The target was an esterase from an Oceanospirillaceae bacterium, possibly a single domain of it: MTTPTEDNPVHLYNCGLQVRVSDLNYGNHLGNDAILSYFHEIRVQWLSHNQLSEQDVGGCGLIMTGANIDYLKQGHLHQKLTLSLSVSNIGKARFSLGYKLKEQKTGHPIATGSTHMGCFDYQRQKPARMPPGFAELLK

The starting binder was a nanobody (VHH) of 115 residues: QVQLVESGGALVQPGGSLRLSCAASGFTYPILLYRWYRQAPGKEREWVAGMNASTGTTSYEDSVKGRFTISRDDARNTVYLQMNSLKPEDTAVYYCNVISERRYWGQGTQVTVSS

Structure prediction before any mutation:
């Protein structure tokens, strides 16, 4: 009943952001690489809100093993955006994060994406089982 | 078997201070997070403060930053919320929340800030 799926993901966090000069590509639009950096930013904010970090979610860290991004509309300098974070496909050691980037005022989508995440023991350099307490935060 | 018991809620004047306690017992799995929530009449329960049990890392809701401090006594398995410069909008039932192998909640303790 509480297990997130791709069709019914569980919401985790929202943040607001504004396109900065350093986020622009050569063509003066929000760069493709900046969008992946935005995904990283909301992930860090969500974990920090829960007194965690990508290095420690209860005895292990997190690693990103893949990313998919759909670019839907161009972003522009100083445009105010909202970014939402959700979770799906929760396994014993892996899960997927979903991202929706929208123009704040209109709600028009700018980009969507996903990242494949894994629990990782950085000390031993091996995959790790998801800590039960962290799993409770994904529901 | 697991128990969370809050105490310390009281009636206090604006500008005053109060210390809440949450005694945790019966845990057989390591605690990940200590958290405080509050719920004012007619409103949804909201997060106030949290602490990572292993690292001691803390964070706070914006409206309480600089006024509230979460701390703990590992020997007594007790977490505290020190509340200073209290305002009427801090009036609520305060709940202890612990994340271990599951989510656990205390019964709540009433804080009333009124002149």
């Amino acid at each position: 009943m509480t297990t997130p799926t791709e069709d019914n993901p569980v919401h985790l966090y929202n943040c607001g952001l504004q396109v900065r000069v350093s986020d622009l590509n050569y063509g003066n639009h929000l760069g493709n690489d900046a969008i992946l950096s935005y995904f990283h930013e909301i992930r860090v904010q969500w974990l920090s809100h829960n007194q965690l970090s990508e290095q420690d979610v209860g005895g292990c860290g997190l690693i990103m093993t893949g990313a998919n991004i759909d670019y839907l509309k161009q972003g522009h300098l100083h445009q105010k955006l909202t970014l939402s974070l959700s979770v799906s496909n929760i396994g014993k050691a892996r899960f997927s994060l979903g991202y929706k980037l929208k123009e704040q005022k209109t709600g028009h989508p700018i980009a969507t994406g996903s990242t494949h995440m894994g629990c990782f023991d950085y000390q031993r350099q091996k995959p790790a089982r998801m800590p039960p307490g962290f799993a409770e935060l994904l529901k | 078997q697991v128990q969370l018991v809050e105490s310390g809620g009281a009636l206090v004047q604006p500008g005053g201070s109060l210390r809440l306690s949450c005694a945790a017992s019966g845990f057989t799995y390591p605690i990940l997070l200590y958290r405080w929530y509050r719920q004012a009449p007619g409103k949804e329960r909201e997060w106030v403060a949290g602490m990572n049990a292993s690292t001691g890392t803390t964070s706070y809701e914006d409206s309480v930053k600089g006024r509230f401090t979460i701390s703990r006594d590992d020997a007594r398995n007790t977490v505290y919320l020190q509340m200073n410069s209290l305002k009427p909008e801090d009036t609520a039932v305060y709940y202890c929340n612990v994340i271990s192998e599951r989510r656990y909640w205390g019964q709540g303790t009433q804080v009333t800030v009124s002149s």

Residues are numbered sequentially along each chain, without an antibody numbering scheme. Nothing here was measured: every structure and every effect on binding is a prediction.

The site on the target had two parts. One ran from helical S48, H49 and N50 into a loop containing Q51, L52, D56, V57, G58 and G59. The other comprised helical P132, G133, F134, E136 and L137, with K139 just beyond.

In the starting model, the binder's CDR1 residues Y29, L32 and L33 rested against target P132, G133 and L137, respectively, and its R35 hydrogen-bonded to target N50. Framework W47 lay against target H49, while CDR2 residues N52 and S59 hydrogen-bonded to target Q51. From CDR3, I99 and S100 met target G133, and R103 hydrogen-bonded to the backbone of target E136.

All changes were in the binder. Each mutant was compared with its parent, the best design up to that point.

## Mutant 1

L33→Y + S59→D gave a large predicted loss, and the starting design remained the parent. L33 had made a nonpolar contact with target L137, and S59 a hydrogen bond to target Q51. The mutant could not be placed reliably on the target. Tyrosine may have been too bulky, or aspartate's charge costly to bury, but the two effects could not be separated.

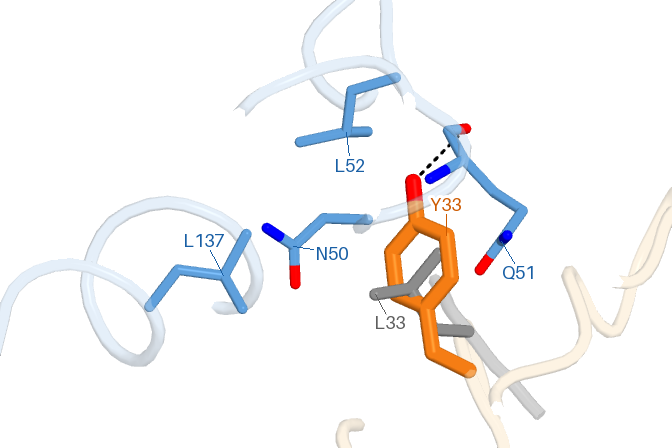
L33→Y beside target N50, Q51, L52 and L137, with the old side chain gray, the new one orange and target residues blue. Throughout, dashed lines are the polar contacts of just the one model drawn; the text goes by what most predictions agree on, which may be fewer bonds.

## Mutant 2

With S54→R + S59→T, predicted affinity rose. In CDR2, S54 had lacked a consistent partner, whereas the long, positive arginine formed a salt bridge with target D56 and lay against target G58. T59 kept the hydrogen bond to target Q51 and added close contact with it. Binder R35 lost its bond to target N50. The new charge pair was a plausible source of the gain, though it was not tested alone. Both changes passed into the new parent.

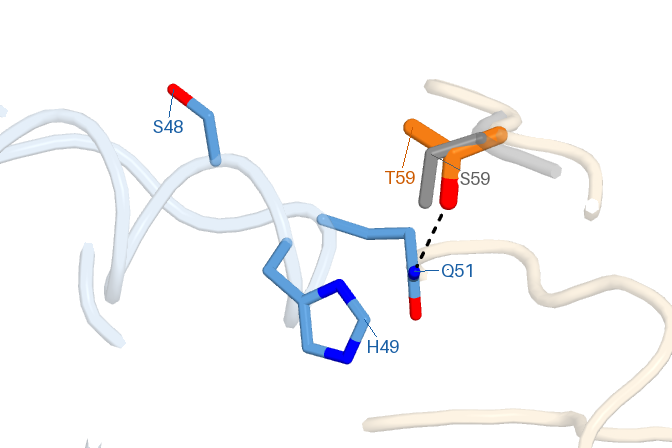
S59→T with target S48, H49 and Q51.

## Mutant 3

R54→Y + I99→Q came out behind in the prediction and was dropped. Y54 lay along target G58 and G59 but, being uncharged, gave up the salt bridge to target D56. Q99 replaced isoleucine's nonpolar contact at target G133 with a hydrogen bond to its backbone, and also touched target E136. Binder R35 and N52 found new hydrogen bonds, but binder L33 and W47 lost contact with target L137 and H49. The added polar bonds apparently did not repay the lost charge pair and packing.

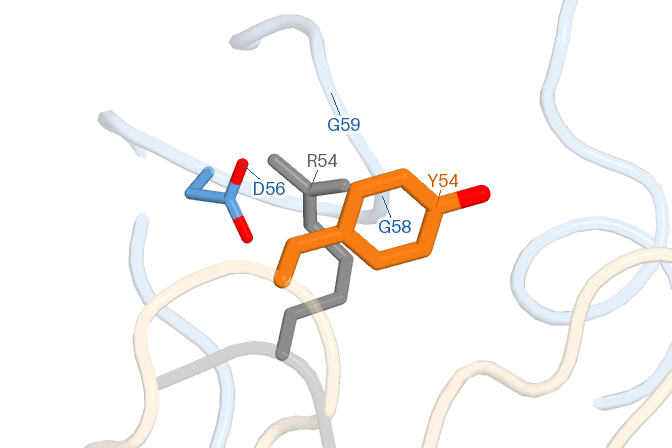
R54→Y with target D56, G58 and G59.

## Mutant 4

Computed binding went down sharply with L32→Y + R54→I, so the parent stayed. L32 had bridged the two parts of the site by touching target L52 and G133, while R54 had paired with target D56. No dependable arrangement of the complex emerged. Isoleucine could not replace the salt bridge, and tyrosine may have brought a hydroxyl into a largely nonpolar spot.

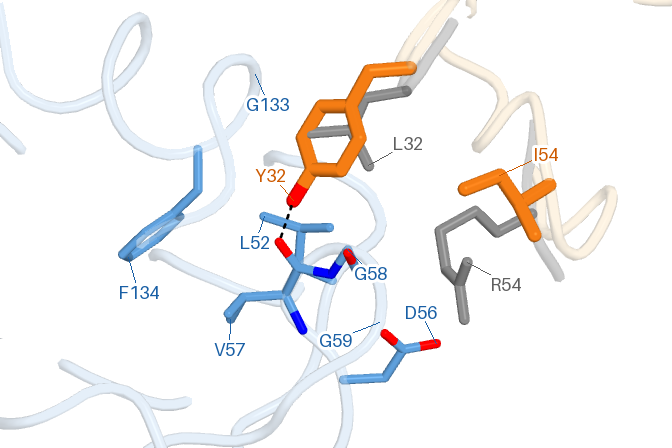
L32→Y + R54→I with target L52, D56, V57, G58, G59, G133 and F134.

## Mutant 5

Y29→D + R103→K left predicted affinity about level and was not adopted. D29 lost tyrosine's contact with target P132. K103 still lay against target E136, though without the salt bridge arginine had made in the parent. Meanwhile binder R35 regained its bond to target N50, and binder I99 reached target L137. Either these gains offset the losses, or the lost contacts had contributed little.

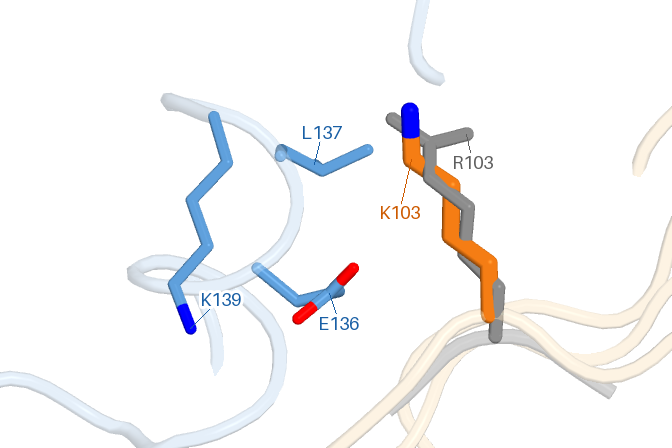
R103→K with target E136, L137 and K139.

## Mutant 6

Y29→R + R103→P was predicted to impair binding severely, and the parent was kept. R29 lost the contact with target P132, and P103 touched target E136 without a salt bridge. The same losses had been tolerated in mutant 5, so contacts alone did not explain the result. Unlike lysine, proline removed the positive charge and constrained the CDR3 backbone, which may have mattered, as may the new charge at position 29.

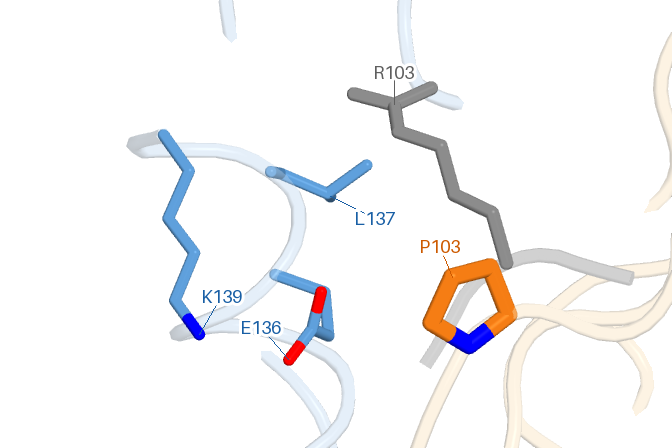
R103→P with target E136, L137 and K139.

## Mutant 7

A large predicted loss followed L32→G + R35→A, and neither change was kept. Glycine removed the side chain that had spanned target L52 and G133. R35 had only grazed target N50, Q51 and L137 in the parent. The model no longer settled on a binding position. Shortening both CDR1 residues probably left the interface poorly filled, and glycine may also have loosened the loop.

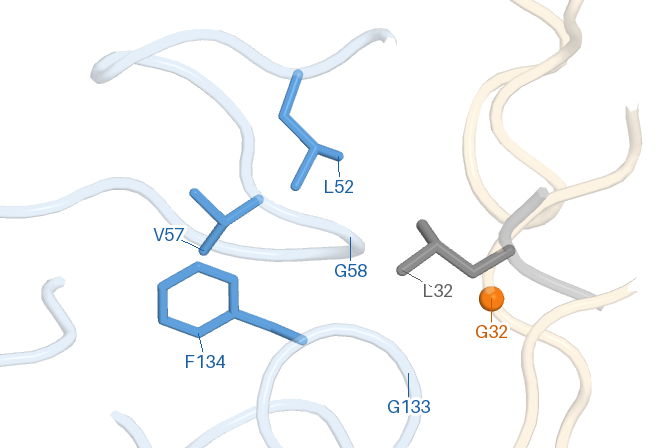
L32→G with target L52, V57, G58, G133 and F134.

## Mutant 8

L32→Y + L33→A came out far behind in the prediction, leaving the parent in place. These neighboring leucines had covered target L52, G133 and L137, and without them the binder's placement was uncertain. Alanine was probably too short to reach target L137. Tyrosine at position 32 had now appeared in two heavy losses, though each time with another change.

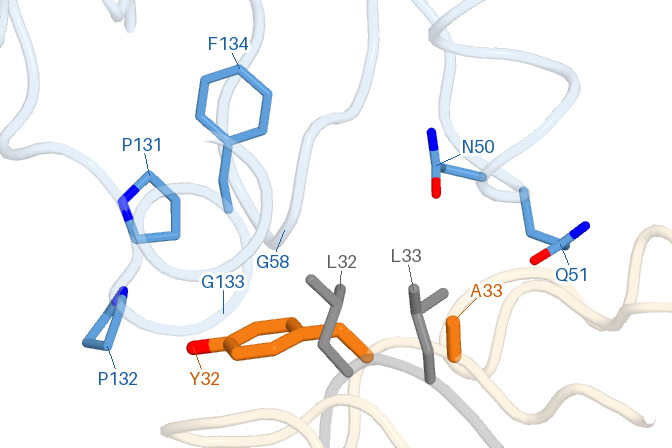
L32→Y + L33→A with target N50, Q51, G58, P131, P132, G133 and F134.

## Mutant 9

T59→S + E101→P made little difference to computed binding, and the parent stood. S59 kept the hydrogen bond to target Q51 and added one to the backbone of target S48. In CDR3, P101 settled against target P132, which glutamate had only brushed. Binder R35, I99 and R103 picked up contacts, while binder S100 lost its backbone bond to target G133. The contacts were thus rearranged without a net benefit.

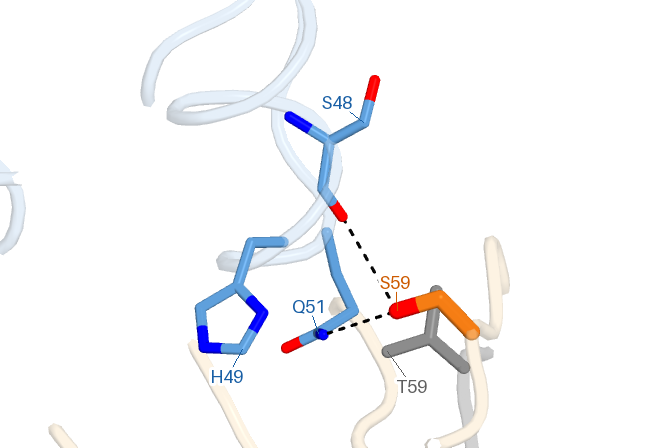
T59→S with target S48, H49 and Q51.

## Mutant 10

L32→F + T57→I was predicted to improve binding. F32 kept leucine's contacts with target L52 and G133 and extended to target V57, G58 and F134. Glycines leave the backbone exposed, offering a surface that suits a flat ring. In CDR2, I57 lay against target Q51, which threonine had scarcely reached. Binder I99 gained contact with target L137, while binder N52, R54 and T59 lost some packing.

Better nonpolar filling probably explained the gain, though neither change could take sole credit. The contrast with the Y32 mutants suggested that the ring fitted here only without its hydroxyl. This mutant became the parent.

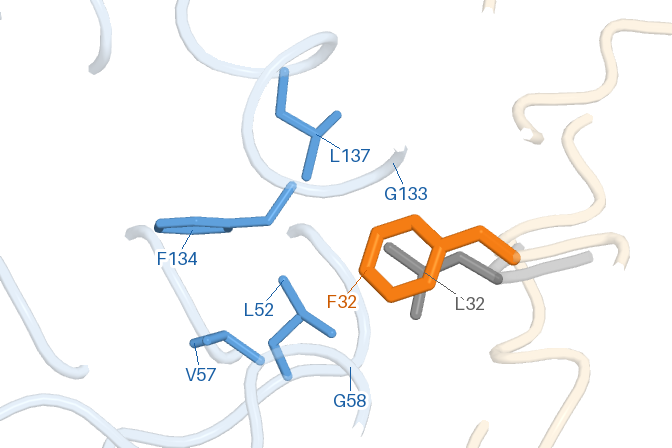
L32→F with target L52, V57, G58, G133, F134 and L137.

## Mutant 11

Predicted affinity was essentially unchanged by T59→S + R102→K, which was not carried forward. S59 retained the hydrogen bond to target Q51 but lacked the one T59 now made to the backbone of target H49. K102, like arginine, only skimmed target E136. Together with mutant 9, this suggested that either small hydroxyl side chain served at position 59.

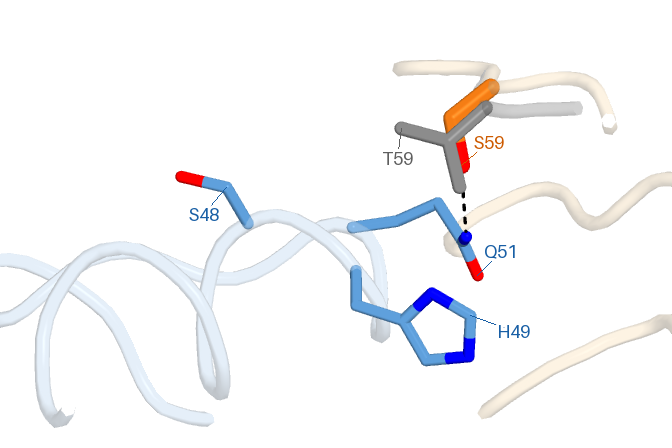
T59→S with target S48, H49 and Q51.

## Mutant 12

Computed binding went down with T55→H + R102→N, and the parent was retained. H55 formed a hydrogen bond to target D56, which threonine had hardly contacted, but binder I57 lost its contact with target Q51. N102 remained at the fringe of target E136. The lost packing, or the removal of a positive charge near that glutamate, may have outweighed the new bond.

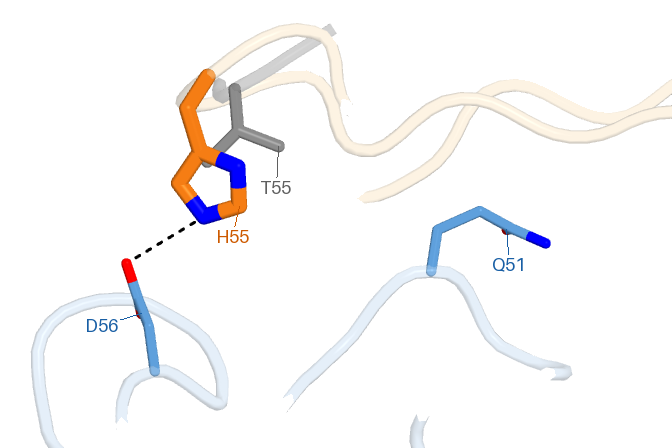
T55→H with target Q51 and D56.

## Mutant 13

R35→I + R54→Y brought a large predicted loss and was set aside. R54 had supplied the salt bridge to target D56, while R35 had only light contact with target N50 and L137. No trustworthy complex was obtained. Y54 had been compatible with a defined complex in mutant 3, so R35 may have mattered more than its contacts implied, although the parents also differed.

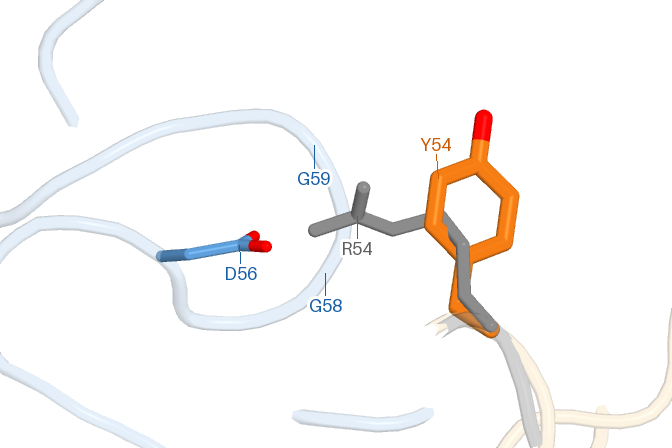
R54→Y with target D56, G58 and G59.

## Mutant 14

With I99→H + R103→V, predicted affinity fell steeply, and the parent was unchanged. I99 had covered target G133, E136 and L137, and R103 had held target E136 by both a salt bridge and a backbone hydrogen bond. The mutant's position on the target was unresolved. A polar ring replacing isoleucine and a short, neutral residue replacing arginine probably undid the grip of CDR3 on this helix.

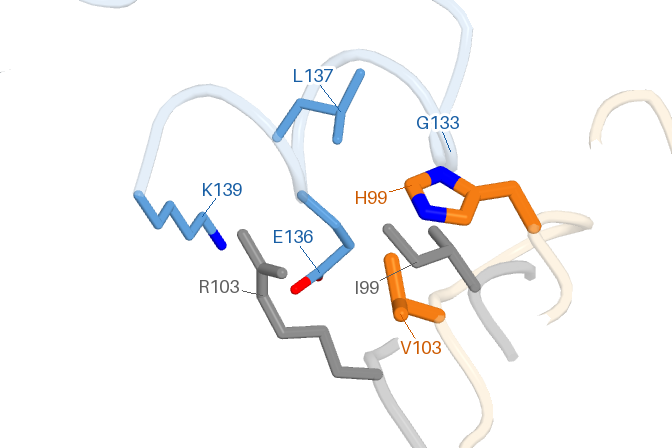
I99→H + R103→V with target G133, E136, L137 and K139.

## Mutant 15

R54→F + R103→E came out well behind in the prediction, by a large margin, and was discarded. Both salt bridges disappeared. F54 found no lasting partner, and E103, despite a hydrogen bond through its backbone, put a negative charge beside target E136. Binder F32 and I99 also lost contact with target F134 and L137, respectively. The result fitted a preference for positive side chains opposite the target's acidic residues.

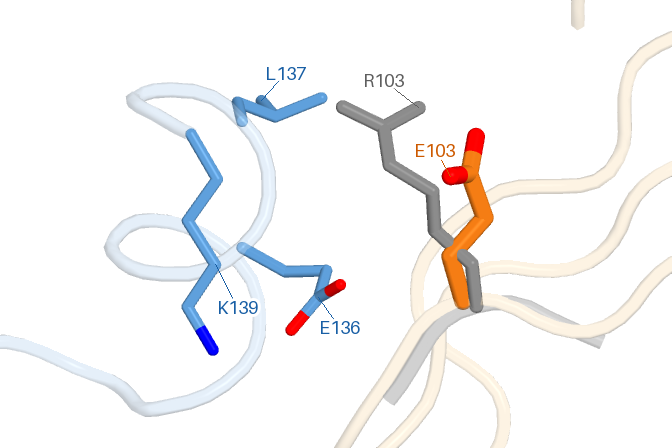
R103→E with target E136, L137 and K139.

## Mutant 16

Y29→E + S100→A produced a predicted gain. Position 29 had no persistent target contact before or after, and A100, like serine, only grazed target P132 and G133, now also E136. The main differences lay elsewhere: binder E101 came against target P132, and binder R103 added hydrogen bonds involving target E136 and the backbone of target L137, while binder I99 lost contact with that leucine. The changed residues' own contacts did not explain the gain, which may have reflected a small shift of CDR3. Both changes were carried forward.

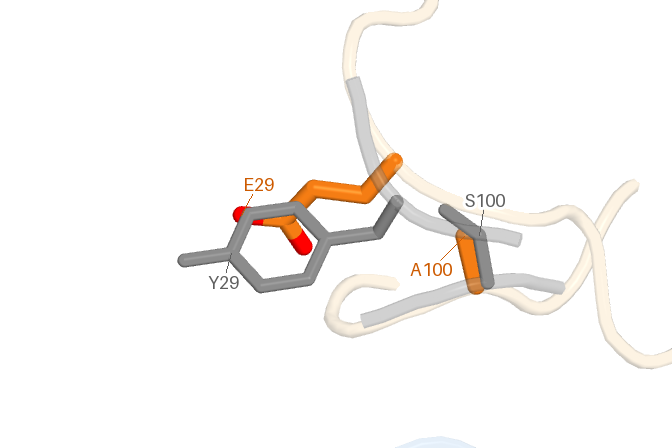
S100→A + Y29→E, with no target residue near enough to be drawn.

## Mutant 17

F32→H + L33→H was predicted to impair binding greatly, so the parent stayed. F32 had filled the patch formed by target L52, V57, G58, G133 and F134, and L33 had met target L137. The mutant could not be positioned with any certainty. Histidine offers a ring, but its polar nitrogens were probably costly to bury against this surface.

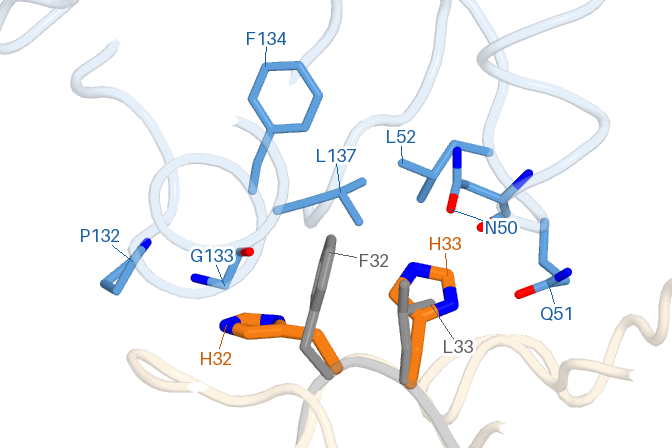
F32→H + L33→H laid onto the parent's pose, with target N50, Q51, L52, P132, G133, F134 and L137.

## Mutant 18

Computed binding went down heavily with L33→A + R54→S, and neither change was retained. The shorter side chains removed the means of reaching target L137 and pairing with target D56, and no reliable complex was found. Since the starting design had made a defined interface with S54, suspicion fell partly on A33, also present in mutant 8.

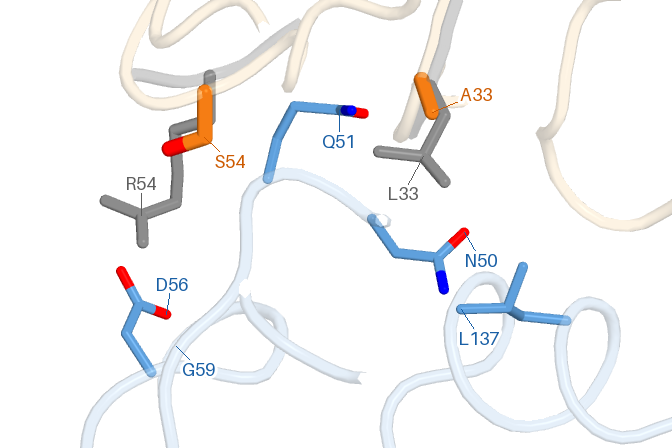
L33→A + R54→S laid onto the parent's pose, with target N50, Q51, D56, G59 and L137.

## What the target wanted

The best design was mutant 16, which carried Y29→E + L32→F + S54→R + T57→I + S59→T + S100→A. It came out far ahead of the start in the prediction, with a confidently modelled interface.

Its sequence was: QVQLVESGGALVQPGGSLRLSCAASGFTEPIFLYRWYRQAPGKEREWVAGMNARTGITTYEDSVKGRFTISRDDARNTVYLQMNSLKPEDTAVYYCNVIAERRYWGQGTQVTVSS

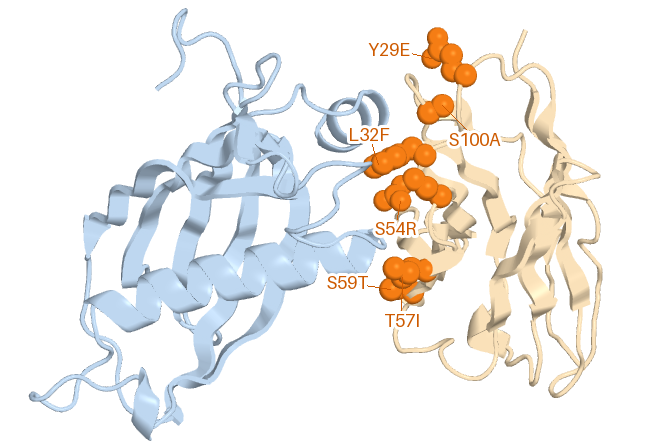
The whole final complex, with the target pale blue, the binder pale orange and side chains that differ from the start as orange spheres.

Because changes came in pairs, preferences at single positions remained inferences. The predictions favored a nonpolar core in the binder: phenylalanine at 32 between the target's loop and helix, leucine at 33 against target L137, and isoleucine at 99 over target G133. Around it they favored positive side chains, with R54 facing target D56 and R103 facing target E136, where lysine appeared tolerable. Target Q51 was well served by binder N52, I57 and a threonine or serine at 59, while binder W47, never varied, covered target H49.

The predictions argued against polar or much smaller residues in the core, against neutral or acidic replacements at binder positions 54 and 103, and, more tentatively, against replacing binder R35. Extra hydrogen bonds did not bring a predicted gain when they came with lost packing and lost positive charge.